# Fitting a nanobody to a sulfur carrier protein

A phenylalanine sits on a helix of the molybdopterin synthase sulfur carrier subunit from Enterocloster, an aromatic ring in a site rich in glutamines and glutamates. This protein is the target, and the binder is a nanobody, with three variable loops (CDR1, CDR2 and CDR3) on a supporting framework.

Target sequence: MKNSIVVASPLRKFTNGESVIPVKGEQVFQVLLYLREQYPLLVETICNDDLSLKPIVTIYKDDEDISYLGGLHTELKEGERLYIVPTIAGG

Starting nanobody: QVQLQESGGGLVQPGGSLRLSCAASGSISSFDALGWYRQPPGKQREWVATIYRTGTLSYADSVKGRFAISRDNAKNTVYLQMNDLKPEDTAVYYCNAADVDVSSWGQGTQVTVSS

Predicted complex (target, then binder):
């Protein structure tokens, strides 16, 4: 099963400019482990050491913030995408 | 490649307790996360609790303070202690063992909370 994660523009400096990254994992947690191997600076920037998200970013599954689902243990189905975006507090 | 089997489900009254067990066919110590999920009737499977390899615990808001996840690596078993059970806890409960490559799931055990 193959999914992708879409990285918002301010974070693309940590992905060599790539905006859509193929990932694997049945849960967001596994996707983050996969990303840590491929893009360690991205993960260090958006996550604490325990893979919990820093408050400066939000992850969506399709159109829903995962904090309203299962957080890091939100399951991914075939065809669903993750989105990493900065949490914007104003200007 | 690990096979998981849940047990300990059943019928219980509101306010009651159950302890679920998840026996693994092999070592559970190398998995990044061991967890419990549940599928309520007519709903999608939802996360309940996780114990990480580091020993850190995490719980869904709906079960915090009522449920406790634990493991015994020597017995290759994961547990879910469920206290103060409510009708909304009624579901099939699944054990999960996960690393970067694979998730292993049990077959599920039914928990029914009804008066």

All structures and outcomes here are computed predictions, and none is a measurement. Residues are numbered sequentially along each chain, not by an antibody scheme. Each step alters the running best, initially the starting nanobody, and is compared with it. Substitutions are always in the binder.

## Step 1

What happens with proline in place of Ala33 and tryptophan in place of Ser103? Ala33, in CDR1, rests against target Phe29, while Ser103, in CDR3, hydrogen-bonds to target Glu26.

Result: Computed binding goes down, and the starting nanobody remains the running best. The variant cannot be placed reliably on the target. Proline's rigidity or tryptophan's bulk could be responsible, but this step does not separate them.

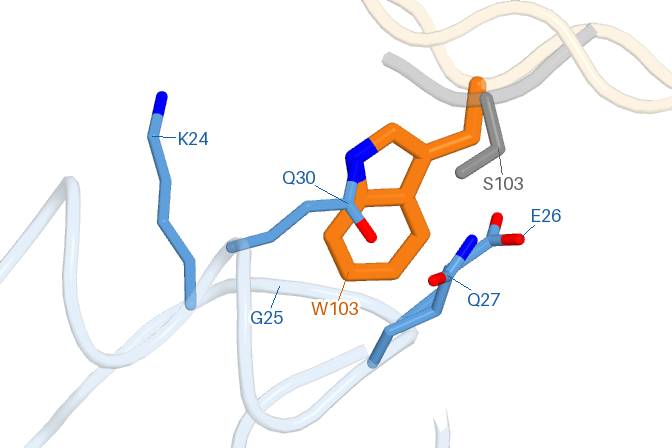
Tryptophan (orange) in place of Ser103 (gray), overlaid on the earlier pose, with target residues including Glu26, Gln27 and Gln30 in blue. Here and below, any dashes link polar atoms that lie close in one sampled model; only those that persist from model to model count as bonds in the text.

## Step 2

Asp99, in CDR3, meets target Gln30 through a backbone hydrogen bond. What does threonine do in its place?

Result: The substitution is disfavored by the calculation, and the binding geometry becomes uncertain. Threonine has the same backbone groups, so the contact alone does not explain this. Its branched side chain may change the loop's preferred shape.

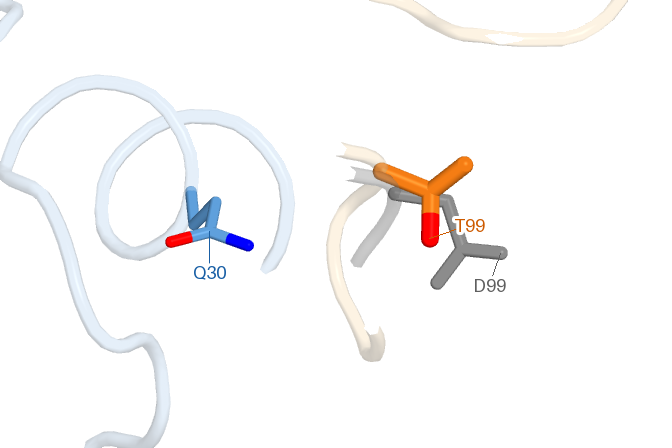
Threonine in place of Asp99, beside target Gln30.

## Step 3

How does the design fare with glycine in place of Ala33, which touches target Phe29, and asparagine in place of Ser103, which hydrogen-bonds to target Glu26?

Result: Computed binding goes up sharply, and both substitutions enter the running best. Gly33 only grazes Phe29. Asn103 hydrogen-bonds to target Glu26 and Gln27 and lies against Glu26 and Gln30. Elsewhere, binder Tyr37 gains a hydrogen bond to the backbone of target His73, binder Val100 reaches target Glu37, and binder Trp105 loses its hydrogen bond to Glu26.

The longer amide may suit this polar patch while glycine lets the binder settle differently, though neither can be credited alone here.

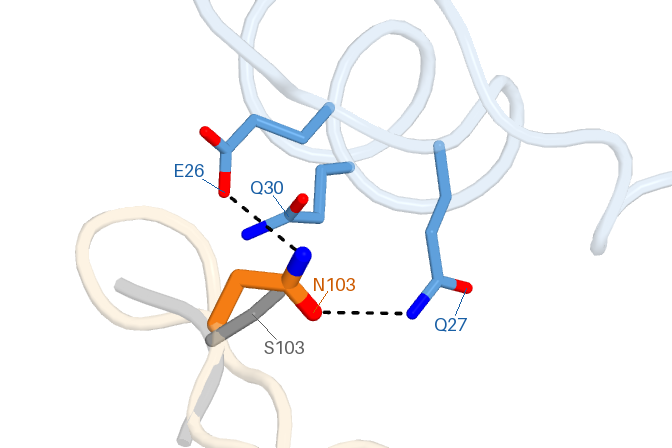
Asparagine in place of Ser103, with target Glu26, Gln27 and Gln30.

## Step 4

Gly33 now makes only faint contact with target Phe29. What follows from proline in its place?

Result: The calculation strongly disfavors proline and yields no dependable complex, so glycine stays. Proline adds bulk, restricts the backbone and removes its amide hydrogen, any of which might disturb the way CDR1 sits beside Phe29.

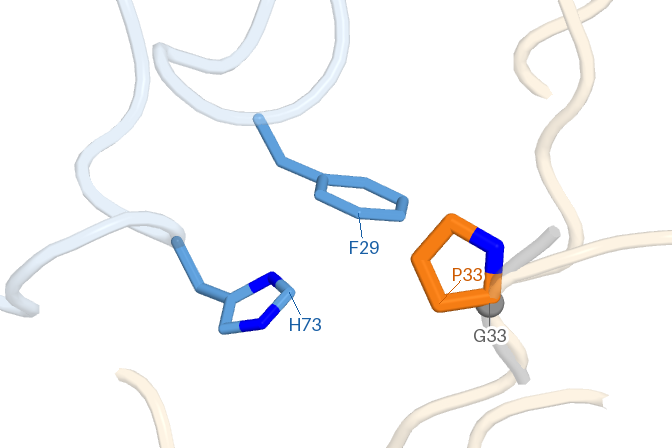
Proline in place of Gly33, overlaid on the earlier pose near target Phe29 and His73.

## Step 5

What comes of arginine in place of Thr50, together with aspartate in place of Ala98? In CDR2, Thr50 touches and hydrogen-bonds to target His73. In CDR3, Ala98 sits against target Gln30.

Result: Computed binding goes far down, and the pair is dropped. There is no trustworthy pose to inspect. Both substitutions put charge where a small neutral residue met the target, and shielding either charge from water could be costly.

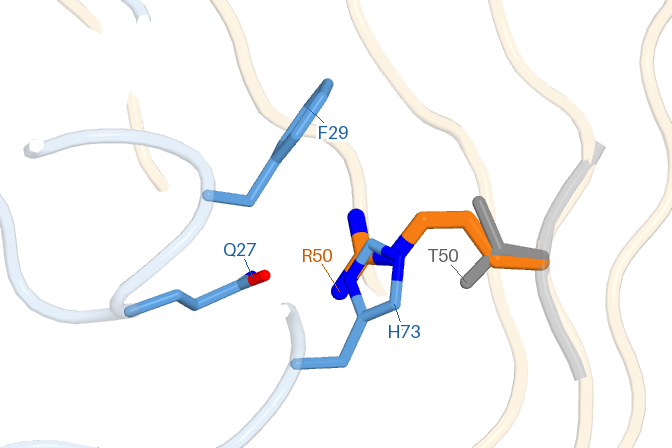
Arginine in place of Thr50, overlaid on the earlier pose near target Gln27, Phe29 and His73.

## Step 6

Tyr52, in CDR2, lies against target Phe29 and His73 and hydrogen-bonds to the histidine. How does phenylalanine compare in its place?

Result: It is heavily disfavored by the calculation, with the binder's placement left in doubt. Phenylalanine lacks only the hydroxyl of tyrosine, which suggests that the hydrogen bond to His73 helps anchor the binder. Tyr52 stays.

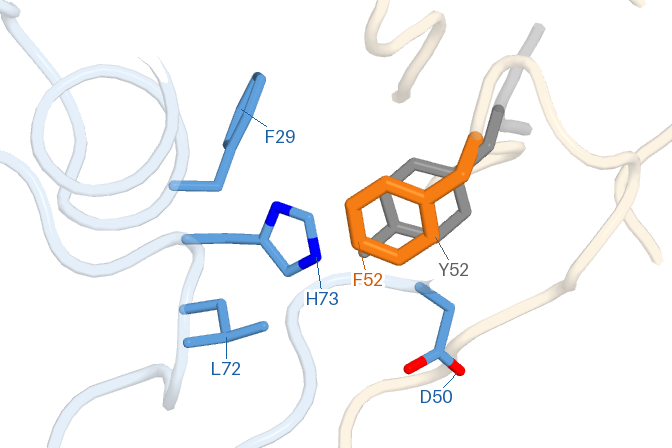
Phenylalanine in place of Tyr52, with target Phe29, Asp50, Leu72 and His73.

## Step 7

What is the effect of isoleucine in place of Asn103, which hydrogen-bonds to target Glu26 and Gln27 and also touches Gln30?

Result: Computed binding goes down steeply, and asparagine is retained. No convincing arrangement of the complex emerges. Isoleucine is broadly similar in size, but its side chain cannot hydrogen-bond, so it probably leaves these polar partners unsatisfied.

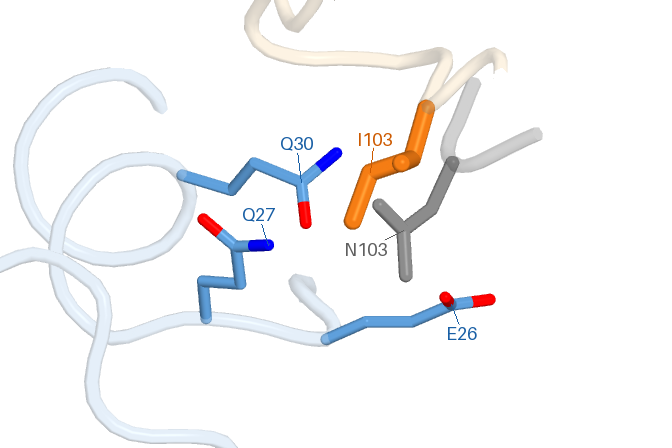
Isoleucine in place of Asn103, with target Glu26, Gln27 and Gln30.

## Step 8

In CDR3, Ala98 contacts target Gln30, and Val100 contacts Leu33, Tyr34 and Glu37 along the target helix. What happens with leucine in place of each?

Result: The pair is disfavored by the calculation and is not kept. Leu98 touches target Gln27, Phe29 and Gln30, Leu100 keeps the partners valine had, and binder Asn103 loses contact with Gln30. Wider contact need not mean a better fit: either leucine might crowd the loop against the helix.

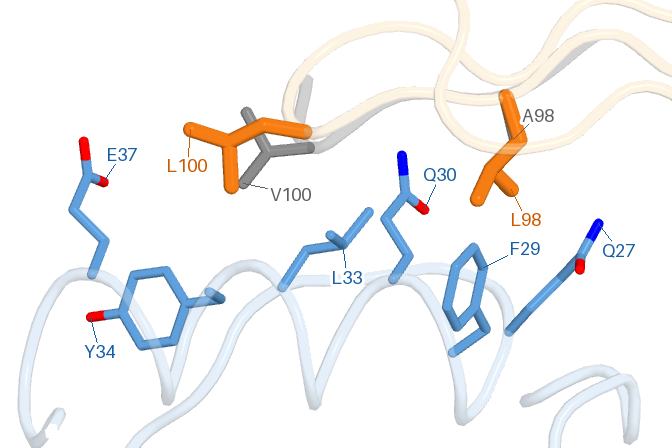
Leucines in place of Ala98 and Val100, with target Gln27, Phe29, Gln30, Leu33, Tyr34 and Glu37.

## Step 9

Thr56, in CDR2, has no consistent contact with the target. What does serine do in its place?

Result: Computed binding goes up, and Ser56 joins the running best. Serine has no lasting contact with the target either, so the contacts do not explain the gain. An indirect effect on the loop is possible.

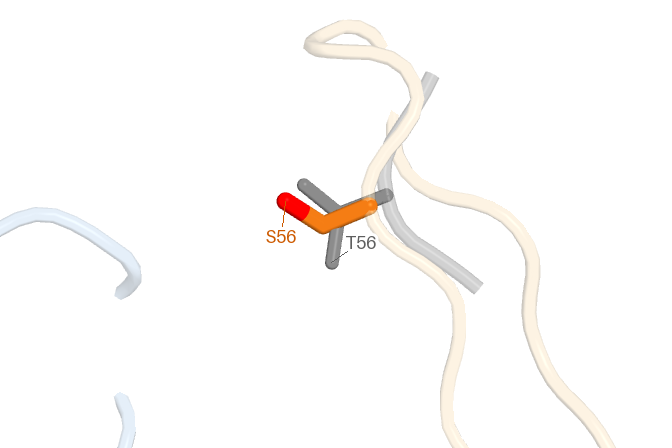
Serine in place of Thr56, with no target residue near enough to be drawn.

## Step 10

How does the design respond to alanine in place of Gly33, which only brushes target Phe29? This restores the starting residue while keeping Asn103.

Result: Alanine is disfavored by the calculation, so Gly33 stays. Ala33 presses on Phe29 again, but binder Val100 loses contact with target Glu37. This isolates a benefit from glycine. Even a methyl group here may shift how the binder sits along the helix, which would also fit the outcome with proline.

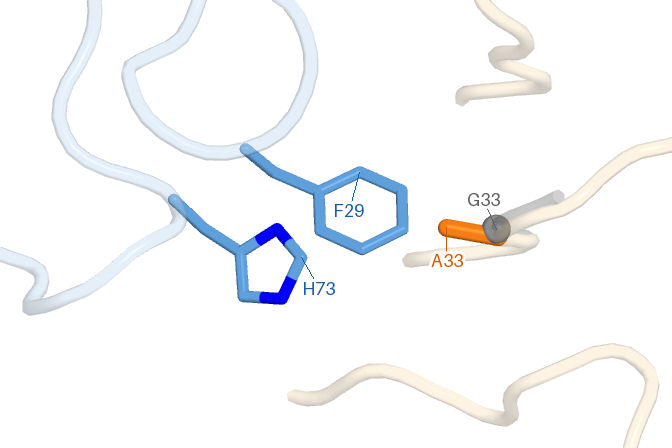
Alanine in place of Gly33, with target Phe29 and His73.

## Step 11

What about isoleucine in place of Val100 and histidine in place of Asn103? The valine rests on target Leu33, Tyr34 and Glu37, and the asparagine hydrogen-bonds to target Glu26 and Gln27.

Result: Computed binding goes down by a wide margin, and neither is carried forward. The pose is too uncertain to interpret. Both side chains grow, and histidine may misplace the polar groups, but their separate effects are unknown.

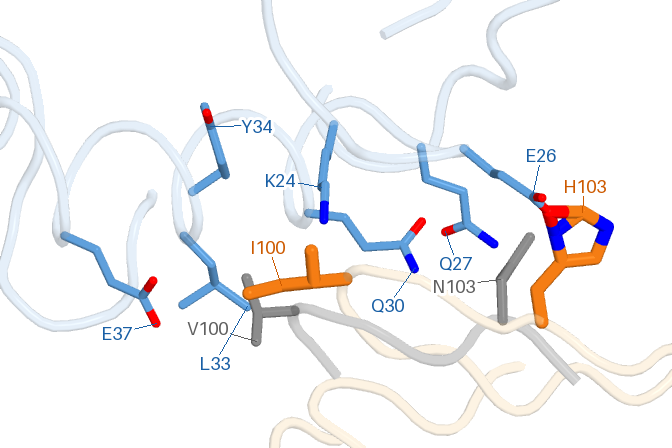
Isoleucine in place of Val100 and histidine in place of Asn103, near target Glu26, Gln27, Leu33, Tyr34 and Glu37.

## Step 12

Tyr52 engages target Phe29 and His73, while Asn103 engages target Glu26, Gln27 and Gln30. What follows from tryptophan in place of Tyr52 and leucine in place of Asn103?

Result: The calculation strongly disfavors the combination and finds no reliable placement, leaving the running best unchanged. Each substitution replaces a hydrogen-bonding residue with a more hydrophobic one, so either could plausibly account for the loss.

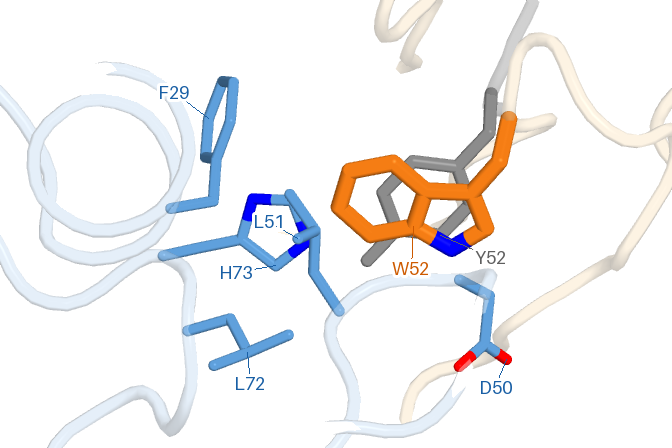
Tryptophan in place of Tyr52, near target Phe29, Leu72 and His73.

## Step 13

What happens with asparagine in place of Ala98 and tyrosine in place of Asn103? Both existing residues touch target Gln30, and Asn103 also hydrogen-bonds to target Glu26 and Gln27.

Result: Computed binding goes down sharply, and the pair is discarded. Asn98 contacts target Phe29 and Gln30. Tyr103 lies across target Glu26, Gln27 and Gln30 and hydrogen-bonds to Gln27 and Glu75, but not to Glu26. Binder Asp32 gains a salt bridge with target Arg36.

In the framework, however, Tyr37 loses its hydrogen bond to the backbone of target His73 and its contact with target Glu75, and Trp47 leaves target Gly70. The larger side chains may tilt the binder, making new contacts at the framework's expense.

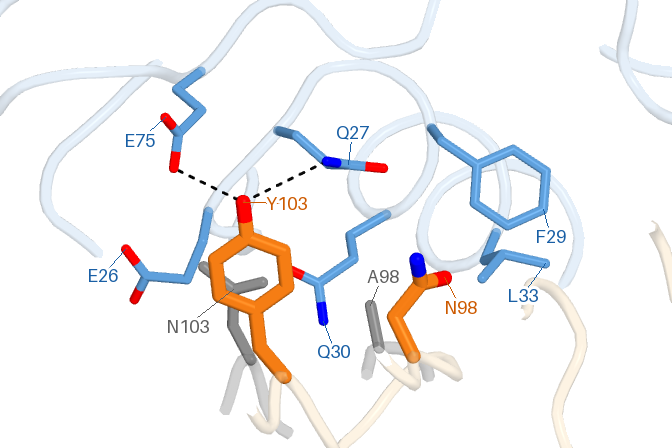
Asparagine in place of Ala98 and tyrosine in place of Asn103, near target Glu26, Gln27, Phe29, Gln30 and Glu75.

## Step 14

How does lysine fare in place of Tyr52, which leans on target Phe29 and hydrogen-bonds to target His73?

Result: Lysine is strongly disfavored by the calculation, and no clear binding mode appears. It can donate hydrogen bonds, but a flexible, charged chain probably cannot stand in for a flat ring that holds a hydroxyl in position. Tyrosine is kept.

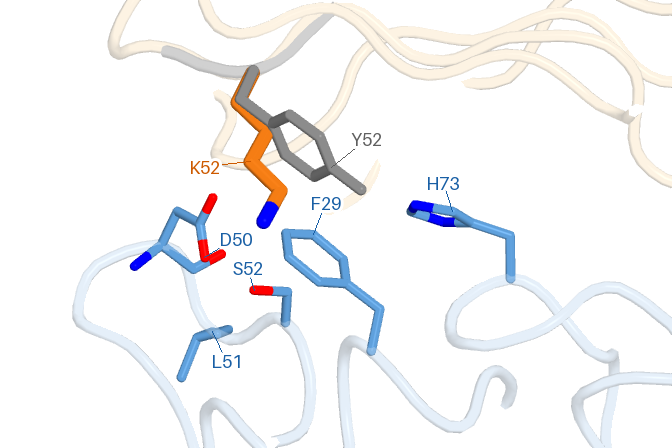
Lysine in place of Tyr52, overlaid on the earlier pose near target Phe29, Asp50 and His73.

## Step 15

In CDR3, Asn96 hydrogen-bonds to target Gln27, and Val102 makes a backbone hydrogen bond to target Gln30. What comes of arginine in place of Asn96 and asparagine in place of Val102?

Result: Computed binding goes far down, without a credible pose, and both are dropped. Arginine may be too long for the space beside Gln27, or losing valine may unsettle the loop. The step cannot distinguish these explanations.

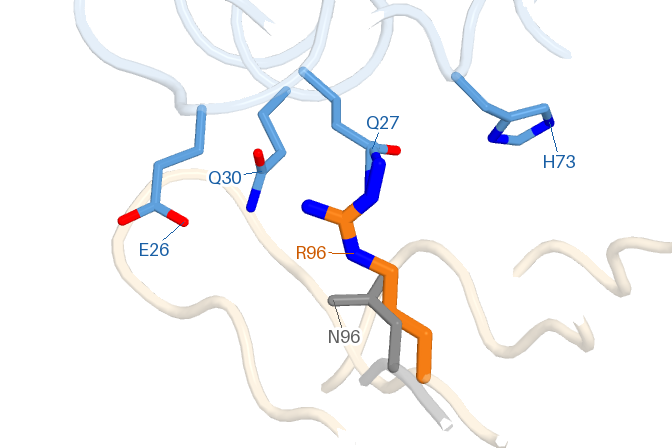
Arginine in place of Asn96, with target Glu26, Gln27, Gln30 and His73.

## Step 16

What does tyrosine do in place of Asn103, the hydrogen-bond partner of target Glu26 and Gln27, when Ala98 is left alone?

Result: The calculation heavily disfavors it, and the complex is poorly defined. Tyrosine is thus enough to cause a large predicted loss without the other substitution of step 13. Its ring probably carries the hydroxyl too far out to mimic asparagine, which stays.

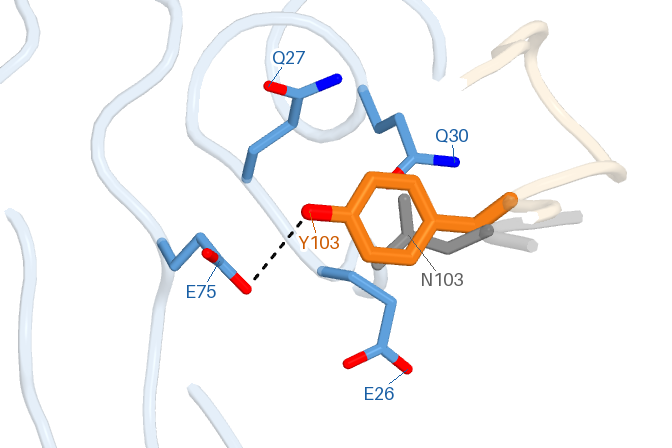
Tyrosine in place of Asn103, with target Glu26, Gln27, Gln30 and Glu75.

## Step 17

Asn103 links target Glu26 and Gln27 by hydrogen bonds and rests against Gln30. How does proline compare in its place?

Result: Computed binding goes down greatly, and the running best stands. The binder's position is unresolved. Proline offers no hydrogen-bond donor, so it likely gives up the polar contacts and may also distort the end of CDR3.

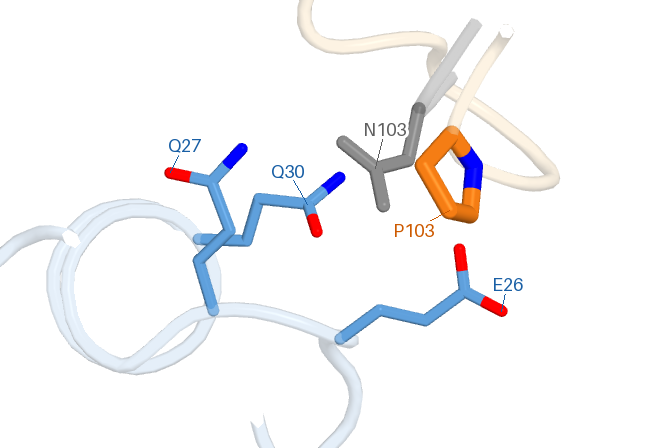
Proline in place of Asn103, overlaid on the earlier pose near target Glu26, Gln27 and Gln30.

## Step 18

What is the effect of valine in place of Ala98, which sits against target Gln30?

Result: Valine is favored by the calculation and enters the running best. It contacts target Gln27, Phe29 and Gln30, while binder Asn103 gives up its contact with Gln30. A compact hydrophobic group plausibly fills space beside the phenylalanine ring.

Leucine reached the same residues in step 8, so the contacts alone do not explain the difference. Its greater length or the accompanying Leu100 may have been the drawback.

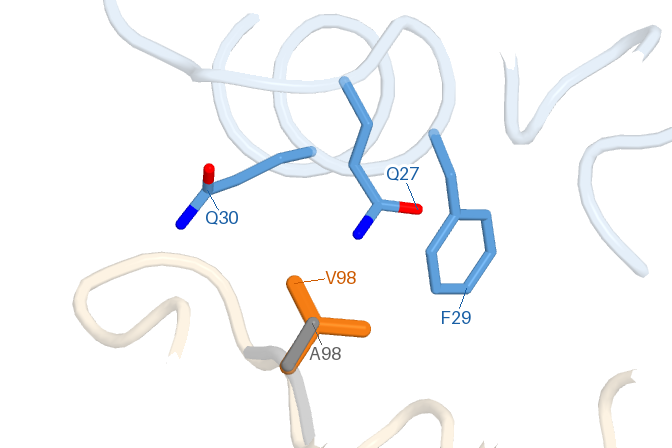
Valine in place of Ala98, with target Gln27, Phe29 and Gln30.

## Step 19

Asp101, in CDR3, just skims target Gln30. What happens with tyrosine in its place?

Result: Computed binding is essentially unchanged, and the running best keeps aspartate. Tyr101 makes only glancing contact with target Gln30 and Glu37. The position probably faces mostly toward water, where size and charge matter less.

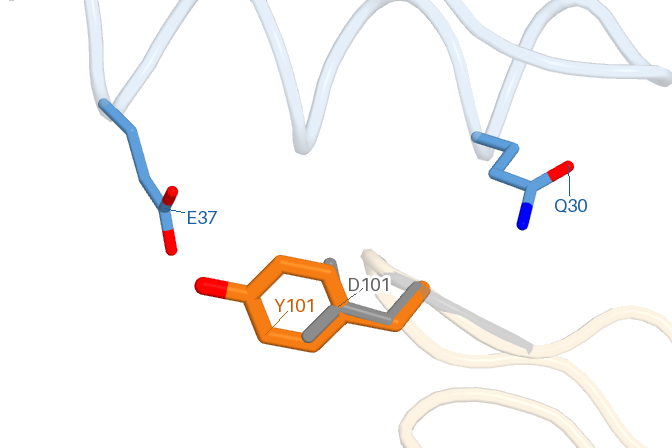
Tyrosine in place of Asp101, with target Gln30 and Glu37.

## The final design

The overall best is the design from step 18, which the calculation favors by far over the start. It carries glycine in place of Ala33, serine in place of Thr56, valine in place of Ala98 and asparagine in place of Ser103, and its interface is predicted with confidence.

Final sequence: QVQLQESGGGLVQPGGSLRLSCAASGSISSFDGLGWYRQPPGKQREWVATIYRTGSLSYADSVKGRFAISRDNAKNTVYLQMNDLKPEDTAVYYCNAVDVDVNSWGQGTQVTVSS

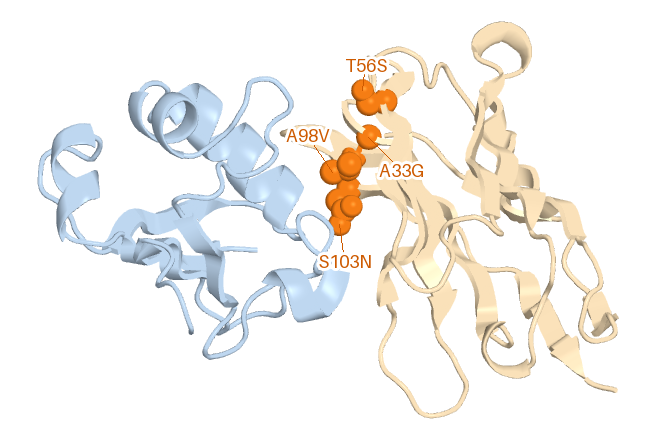
The whole final complex, with the target pale blue, the binder pale orange and the side chains that differ from the start as orange spheres.

## What does this target want from a binder?

The predictions favor well-placed polar groups facing the target's loops. Binder Tyr52 supplies a ring against target Phe29 and a hydrogen bond to His73, and neither phenylalanine nor lysine replaces it well. Binder Asn103 supplies a compact amide for target Glu26 and Gln27, where isoleucine, tyrosine and proline are each strongly disfavored. Binder Asn96 also hydrogen-bonds to Gln27.

Along the target helix, they favor modest size: glycine at binder position 33, valine at 98 beside target Phe29, and the original valine at 100 against target Leu33, Tyr34 and Glu37. Binder Asp99 and Val102 hold target Gln30 through backbone hydrogen bonds, with aspartate preferred to threonine at 99. Serine at binder position 56 is favored for no evident reason, and position 101 tolerates tyrosine.

The framework also carries part of the modelled interface, though it is never substituted here. Its Tyr37 meets target Gln27, His73 and Glu75, its Arg45 forms a salt bridge with Glu75, and its Trp47 covers target Gly70 and His73.

The predictions argue against adding bulk at binder position 33 or giving up the hydrogen bonds at 52 and 103. Charged residues at 50, 96 and 98 and larger ones at 100 also look unpromising, though that evidence comes only from paired substitutions.